# Mutating a nanobody against a bacterial Ig domain

The target was a bacterial Ig domain-containing protein from the Parcubacteria group. Its site was a patch of strands and adjoining loops, with small hydrophobic side chains bordered by polar and basic ones.

Target sequence, possibly one domain of the protein: MPFFRAALIALLTLAGSYTLFETHAVLVGPELVIDSPQNGTTTADGFVAVTGHVARVVAFSIDGKTILPDKNGSFSETLVLPRGGSILTLRAADRFGHTVTKSRTIFAR

Starting nanobody: QVQLQESGGGLVQPGGSLRLSCTASESILGNAIFGWYRQISGKERELVARISSSSGSTDYSDSVKGRFTITRDNTKNTVYLQMNSLKRGDTAVYYCNAWVFTRDDIKLIWGQGTQVTVSS

All structures and binding effects described here were computed, not measured. Residues are numbered sequentially along each chain, not by an antibody scheme. Every mutation was in the nanobody, and each candidate was built on and compared with the best so far, the working design.

## Ile33→Phe

Ile33 in CDR1 rested against target Ala59, Thr66 and Leu68. With phenylalanine there, predicted binding was far weaker. No reliable pose emerged; the ring was probably too bulky for this space.

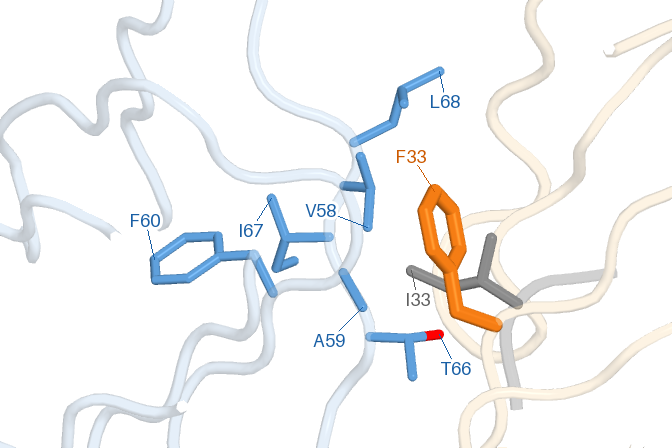
Ile33→Phe is shown with the old side chain gray, the new one orange, and target residues including Ala59, Thr66 and Leu68 blue. These views use one predicted model apiece and draw its polar contacts as dashes; some don't hold up in repeat predictions, and the text doesn't count them.

## Ile33→Ser + Ser54→His + Trp99→Leu

Besides Ile33, this candidate replaced CDR2's Ser54, hydrogen-bonded to target Thr66, and CDR3's Trp99, which covered target Val58, Ala59, Ala93, Arg95 and Gly97. A large predicted impairment followed. The nanobody could not be placed reliably, perhaps because two hydrophobic contacts had shrunk together.

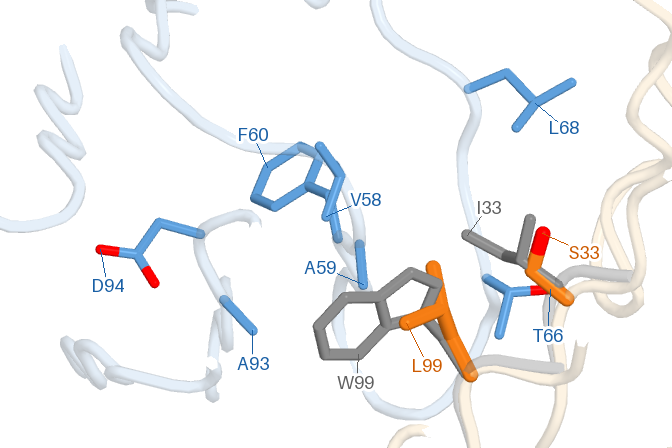
Trp99→Leu and Ile33→Ser are overlaid on the earlier pose near target Val58, Ala59 and Leu68.

## Arg50→Tyr + Ser54→Lys + Ile106→Gln

Arg50 in CDR2 grazed target Val58 and Leu68, Ser54 adjoined target Lys65, and CDR3's Ile106 lay across target Arg91, Ala92, Ala93 and Thr99. The computed effect on binding was a large reduction. The pose was uncertain, but charge repulsion or lost hydrophobic packing could have contributed.

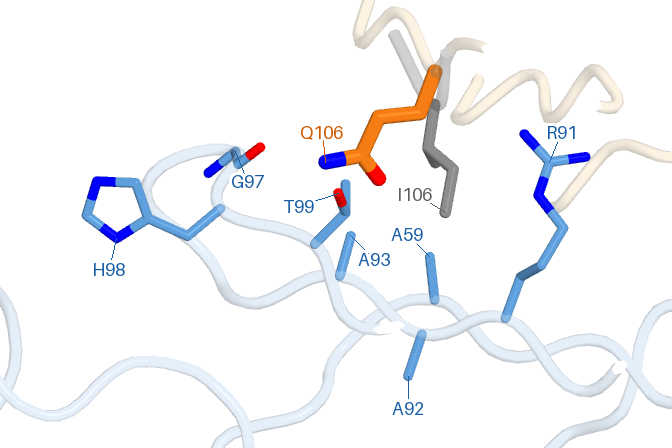
Ile106→Gln is overlaid on the earlier pose near target Arg91, Ala93 and Thr99.

## Ser52→Tyr + Ser54→His + Ile106→Leu

Both CDR2 serines, replaced here along with Ile106, hydrogen-bonded to the backbone and side chain of target Thr66. This candidate's modelled binding was much weaker. It had no dependable pose, and rings probably could not reproduce those close polar contacts.

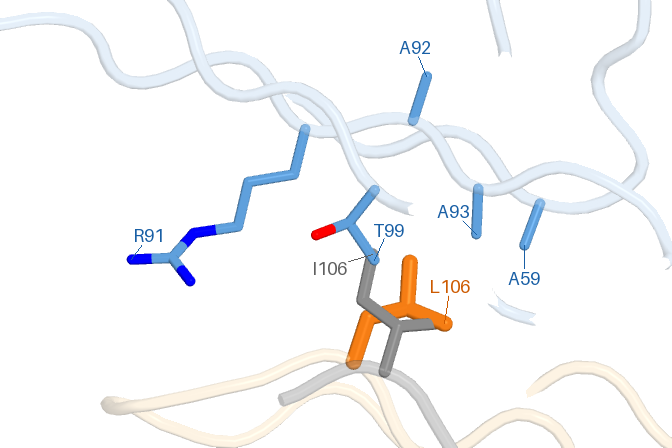
Ile106→Leu appears beside target Arg91, Ala93 and Thr99.

## Thr102→Lys + Arg103→Gly + Ile106→Leu

These CDR3 residues all met target Arg91: Thr102 through a backbone hydrogen bond, Arg103 glancingly and Ile106 by packing. Changing them severely impaired predicted binding. The placement was unresolved, and glycine may have loosened the loop.

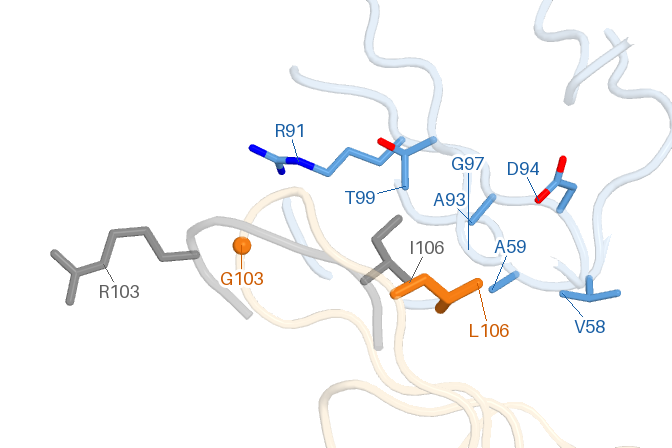
Ile106→Leu and Arg103→Gly are drawn with target Arg91, Ala93 and Thr99.

## Ile33→Trp + Thr102→Val + Arg103→Tyr

Ile33, against target Ala59, changed with two neighbours of target Arg91. The predicted effect was a steep reduction in binding. No trustworthy pose resulted, though crowding at position 33 would fit the phenylalanine result.

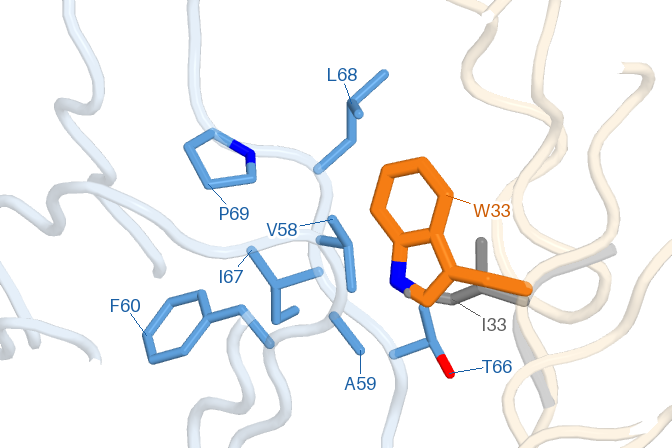
Ile33→Trp appears near target Ala59, Thr66 and Leu68.

## Ser54→Glu

Ser54 lay against target Lys65 while bonding to target Thr66. The glutamate candidate's predicted binding was weaker. Its pose was unsettled, and any attraction to the lysine apparently failed to replace the small hydroxyl's fit.

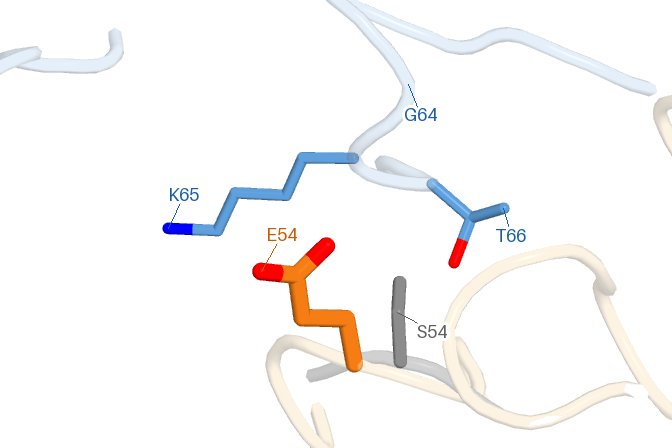
Ser54→Glu is shown beside target Gly64, Lys65 and Thr66.

## Ser54→Asp + Phe101→Trp + Ile106→Val

Phe101 in CDR3, mutated here with Ser54 and Ile106, nestled among target Ala59, Phe60, Ser61, Thr66 and Arg91. A large loss of computed binding followed. Without a credible pose, the cause could not be assigned to one mutation.

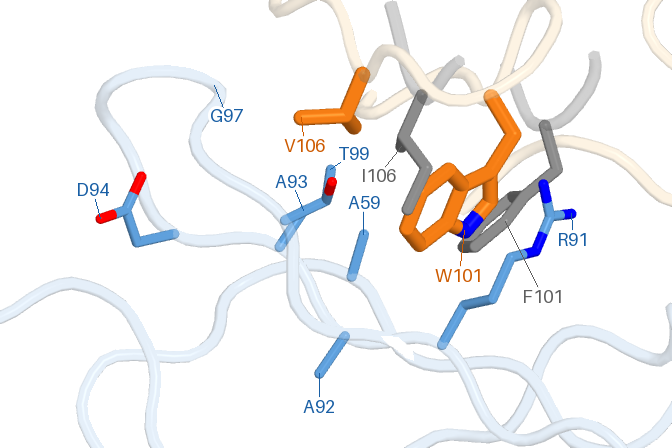
Phe101→Trp and Ile106→Val appear with target Ala59, Arg91 and Thr99.

## Ser53→Trp + Ser55→Gly + Phe101→Trp

Phe101 now changed with two CDR2 serines that only brushed target Thr66, Ser55 also skimming target Lys65. The effect on modelled binding was a sharp reduction. The pose again remained doubtful, possibly because tryptophan overfilled Phe101's niche.

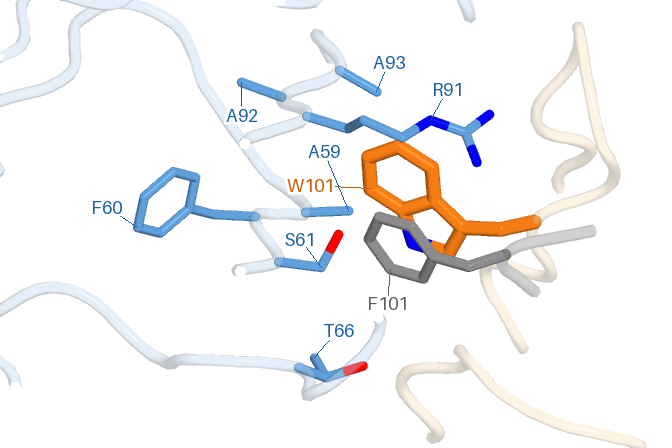
Phe101→Trp is shown among target Ala59, Phe60, Ser61 and Arg91.

## Ile33→Val + Ser55→Thr + Trp99→Phe

Ile33 and Trp99 both contacted target Ala59, while Ser55 lay at the fringe near target Lys65. This candidate's predicted binding was stronger, and it became the working design.

Val33 kept target Ala59 and Thr66 but released Leu68, and Thr55 settled against target Lys65. Phe99 retained target Val58, Ala59 and Ala93, exchanging Arg95 and Gly97 for Asp94. Smaller but still hydrophobic side chains may have seated better, although no mutation was tested alone.

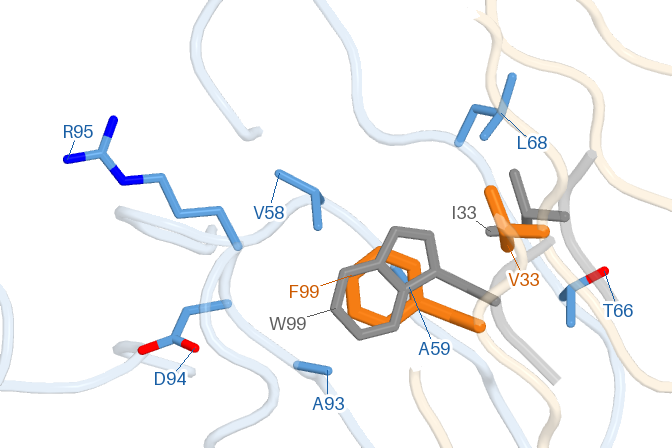
Trp99→Phe and Ile33→Val appear with target Val58, Ala59, Thr66 and Ala93.

## Ser52→Ile + Phe99→His + Thr102→Val

Ser52 bonded to target Thr66, Phe99 covered the hydrophobic patch around target Ala59, and Thr102's backbone held target Arg91. Replacing them greatly impaired expected binding. No firm pose emerged; losing a hydroxyl at 52 and adding polarity at 99 were plausible costs.

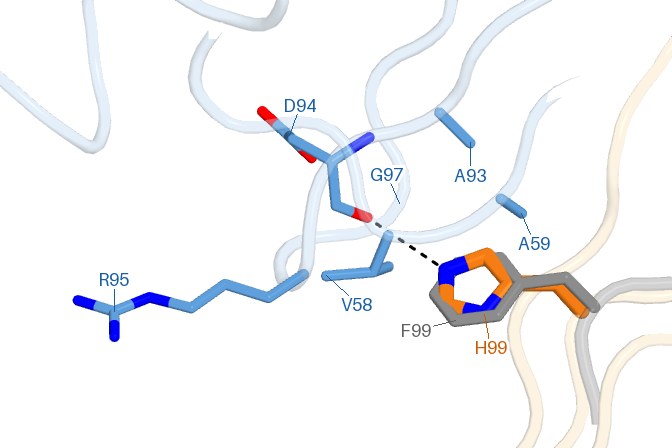
Phe99→His is shown near target Val58, Ala59 and Ala93.

## Ser52→Glu + Phe99→Leu + Phe101→Asp

This candidate replaced Ser52, a partner of target Thr66, and both rings flanking target Ala59. The predicted effect was a large reduction in binding. The geometry was uncertain, but burying a carboxylate in place of a ring would probably be costly.

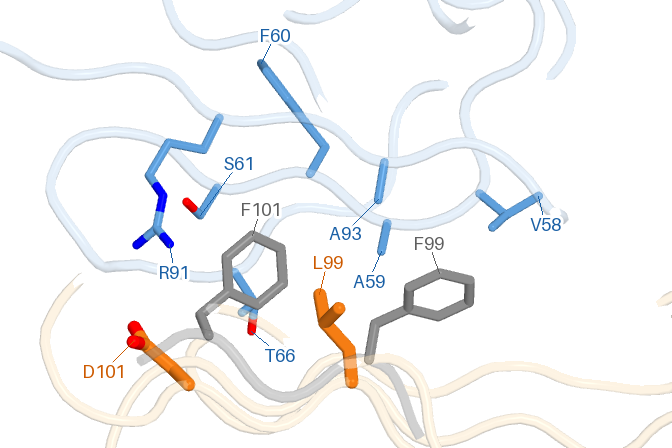
Phe99→Leu and Phe101→Asp are overlaid on the earlier pose near target Val58, Ala59 and Arg91.

## Arg50→Phe + Ser54→Asn + Phe101→Trp

In the working design, Arg50 hydrogen-bonded to target Val58's backbone, while Ser54 and Phe101 both met target Thr66. This candidate's modelled binding was weaker.

The nanobody adopted a different pose, with Phe50 against target Thr42 and Phe107, Trp101 against target Asn39, Gly40 and Thr105, and Asn54 just reaching target Asn39. The move suggested that the original site no longer suited it.

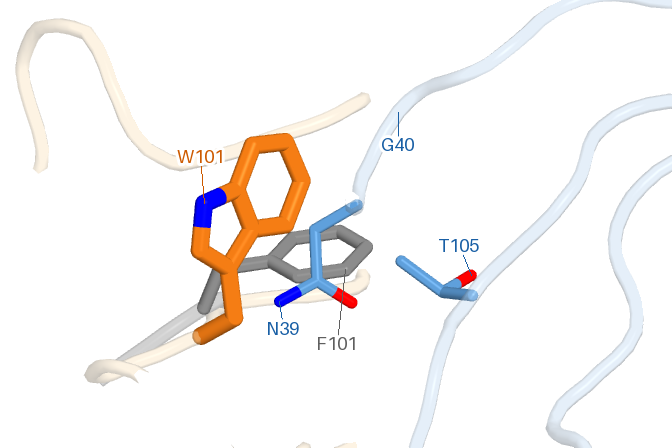
Phe101→Trp appears near target Asn39, Gly40 and Thr105, with the old binder laid onto the new pose.

## Phe99→Met + Phe101→Trp + Leu108→Tyr

Both phenylalanines over target Ala59 changed with CDR3's Leu108, which skirted target Arg95, Phe96 and Gly97. A severe impairment of predicted binding followed. The pose was unreliable, perhaps because the aromatic pair had been reshaped.

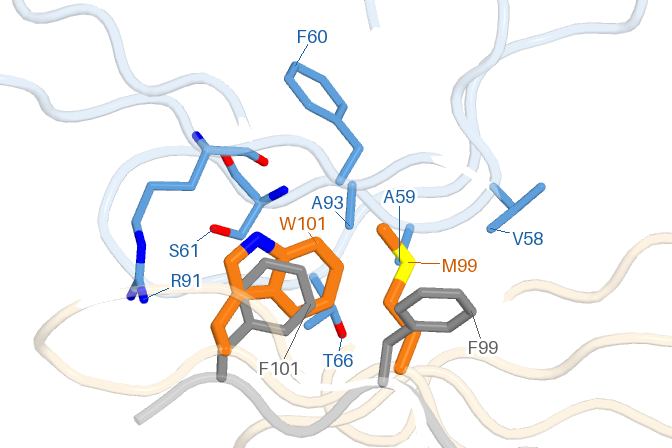
Phe101→Trp and Phe99→Met are overlaid on the earlier pose near target Ala59, Arg91 and Ala93.

## Ala32→Val

Ala32 in CDR1 made a backbone hydrogen bond to target Thr66. Valine's computed effect on binding was an improvement, and it was carried forward.

Val32 itself only grazed target Thr66, and Phe99 lost target Asp94, but the nanobody's Asn31 gained a hydrogen bond to target Gly64's backbone. The branched side chain may have helped indirectly by repositioning CDR1.

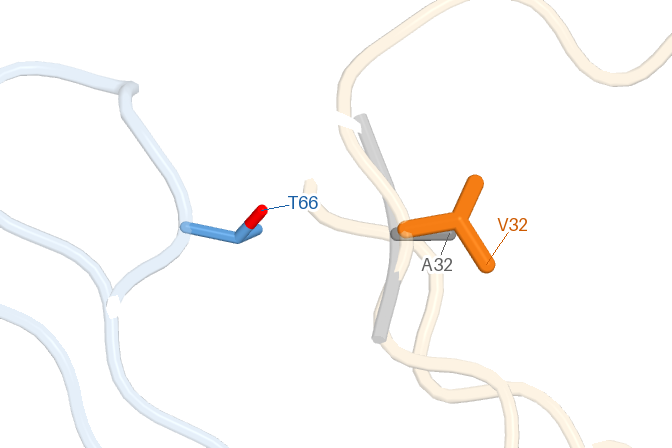
Ala32→Val is shown beside target Thr66.

## Thr58→Lys

Thr58 in CDR2 made marginal contact with target Leu68. With lysine, predicted binding was on par with the working design, which stayed unchanged. The contact remained marginal, probably leaving little to gain or lose.

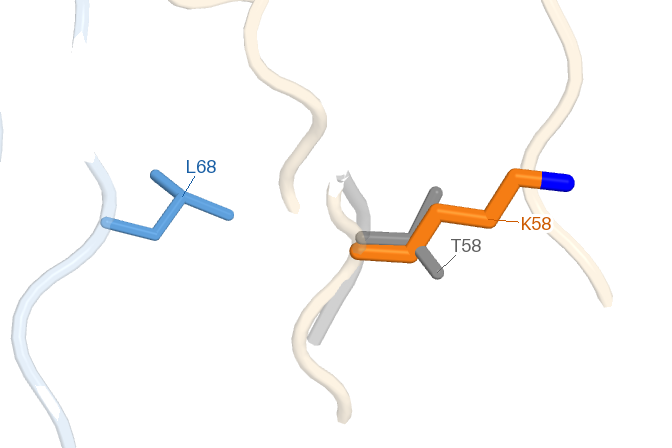
Thr58→Lys appears near target Leu68.

## Ile106→Val

Ile106 now lay against target Arg91, Ala93 and Thr99. Shortening it to valine had no net effect on modelled binding, and isoleucine was retained. Valine lost target Ala93 but kept the others, suggesting that this contact was dispensable.

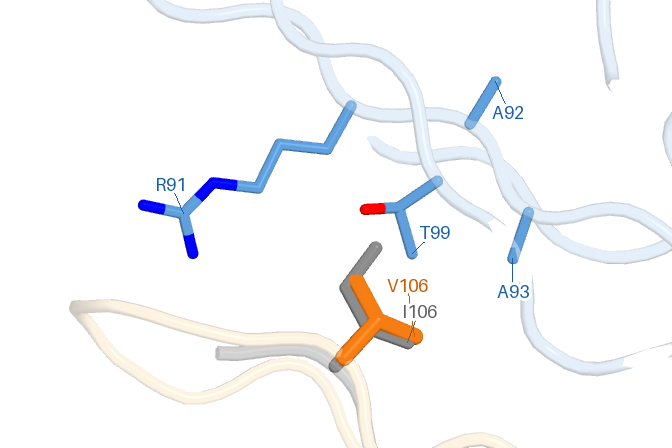
Ile106→Val is drawn with target Arg91, Ala93 and Thr99.

## Phe34→Trp + Ile51→Arg + Thr58→Lys

Neither Phe34 in CDR1 nor Ile51 in CDR2 touched the target consistently, and Thr58 only brushed target Leu68. The predicted effect was improved binding, and all three mutations were kept.

Trp34 made no lasting contact, while Arg51 and Lys58 just reached target Leu68. A like-charge approach between the nanobody's framework Lys65 and target Lys71 disappeared, which may have helped, but the mutated residues' own contacts did not explain the gain.

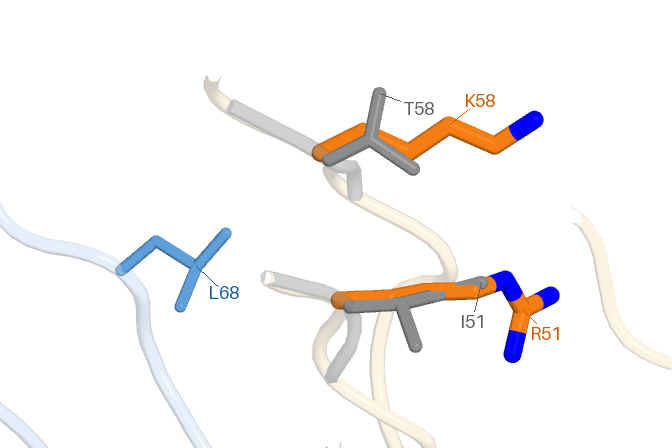
Thr58→Lys and Ile51→Arg are shown near target Leu68.

## The final design and what the predictions favored

The best design carried Ala32→Val + Ile33→Val + Phe34→Trp + Ile51→Arg + Ser55→Thr + Thr58→Lys + Trp99→Phe. Its predicted binding was far stronger than the starting nanobody's, with a confidently modelled interface.

Final nanobody: QVQLQESGGGLVQPGGSLRLSCTASESILGNVVWGWYRQISGKERELVARRSSSTGSKDYSDSVKGRFTITRDNTKNTVYLQMNSLKRGDTAVYYCNAFVFTRDDIKLIWGQGTQVTVSS

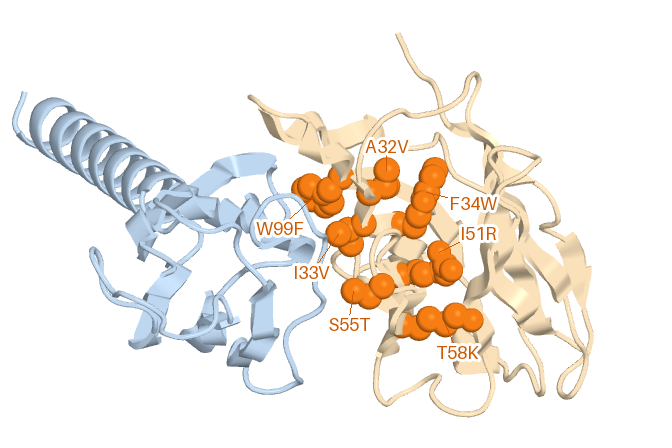
The final complex shows the target pale blue, the binder pale orange, and side chains differing from the start as orange spheres.

The predictions favored compact hydrophobic cover around target Ala59 and Ala93: valine at nanobody position 33, phenylalanines at 99 and 101, and isoleucine or valine at 106. Beside this, they favored serines at 52 and 54 for hydrogen bonding to target Thr66, with Thr55 against target Lys65.

Polar contacts completed the modelled rim. Nanobody Asn31 and Arg50 bonded to the target backbone at Gly64 and Val58, the backbones of nanobody Thr102 and Asp105 engaged target Arg91, and framework Glu44 formed a salt bridge with target Arg95.

The clearest things to avoid were a bulky ring at nanobody position 33 and glutamate at 54, each unfavorable alone. Replacing Ser52 or Phe101, or putting leucine, histidine or methionine at 99, also accompanied weaker predicted binding, though only ever in combination with other mutations.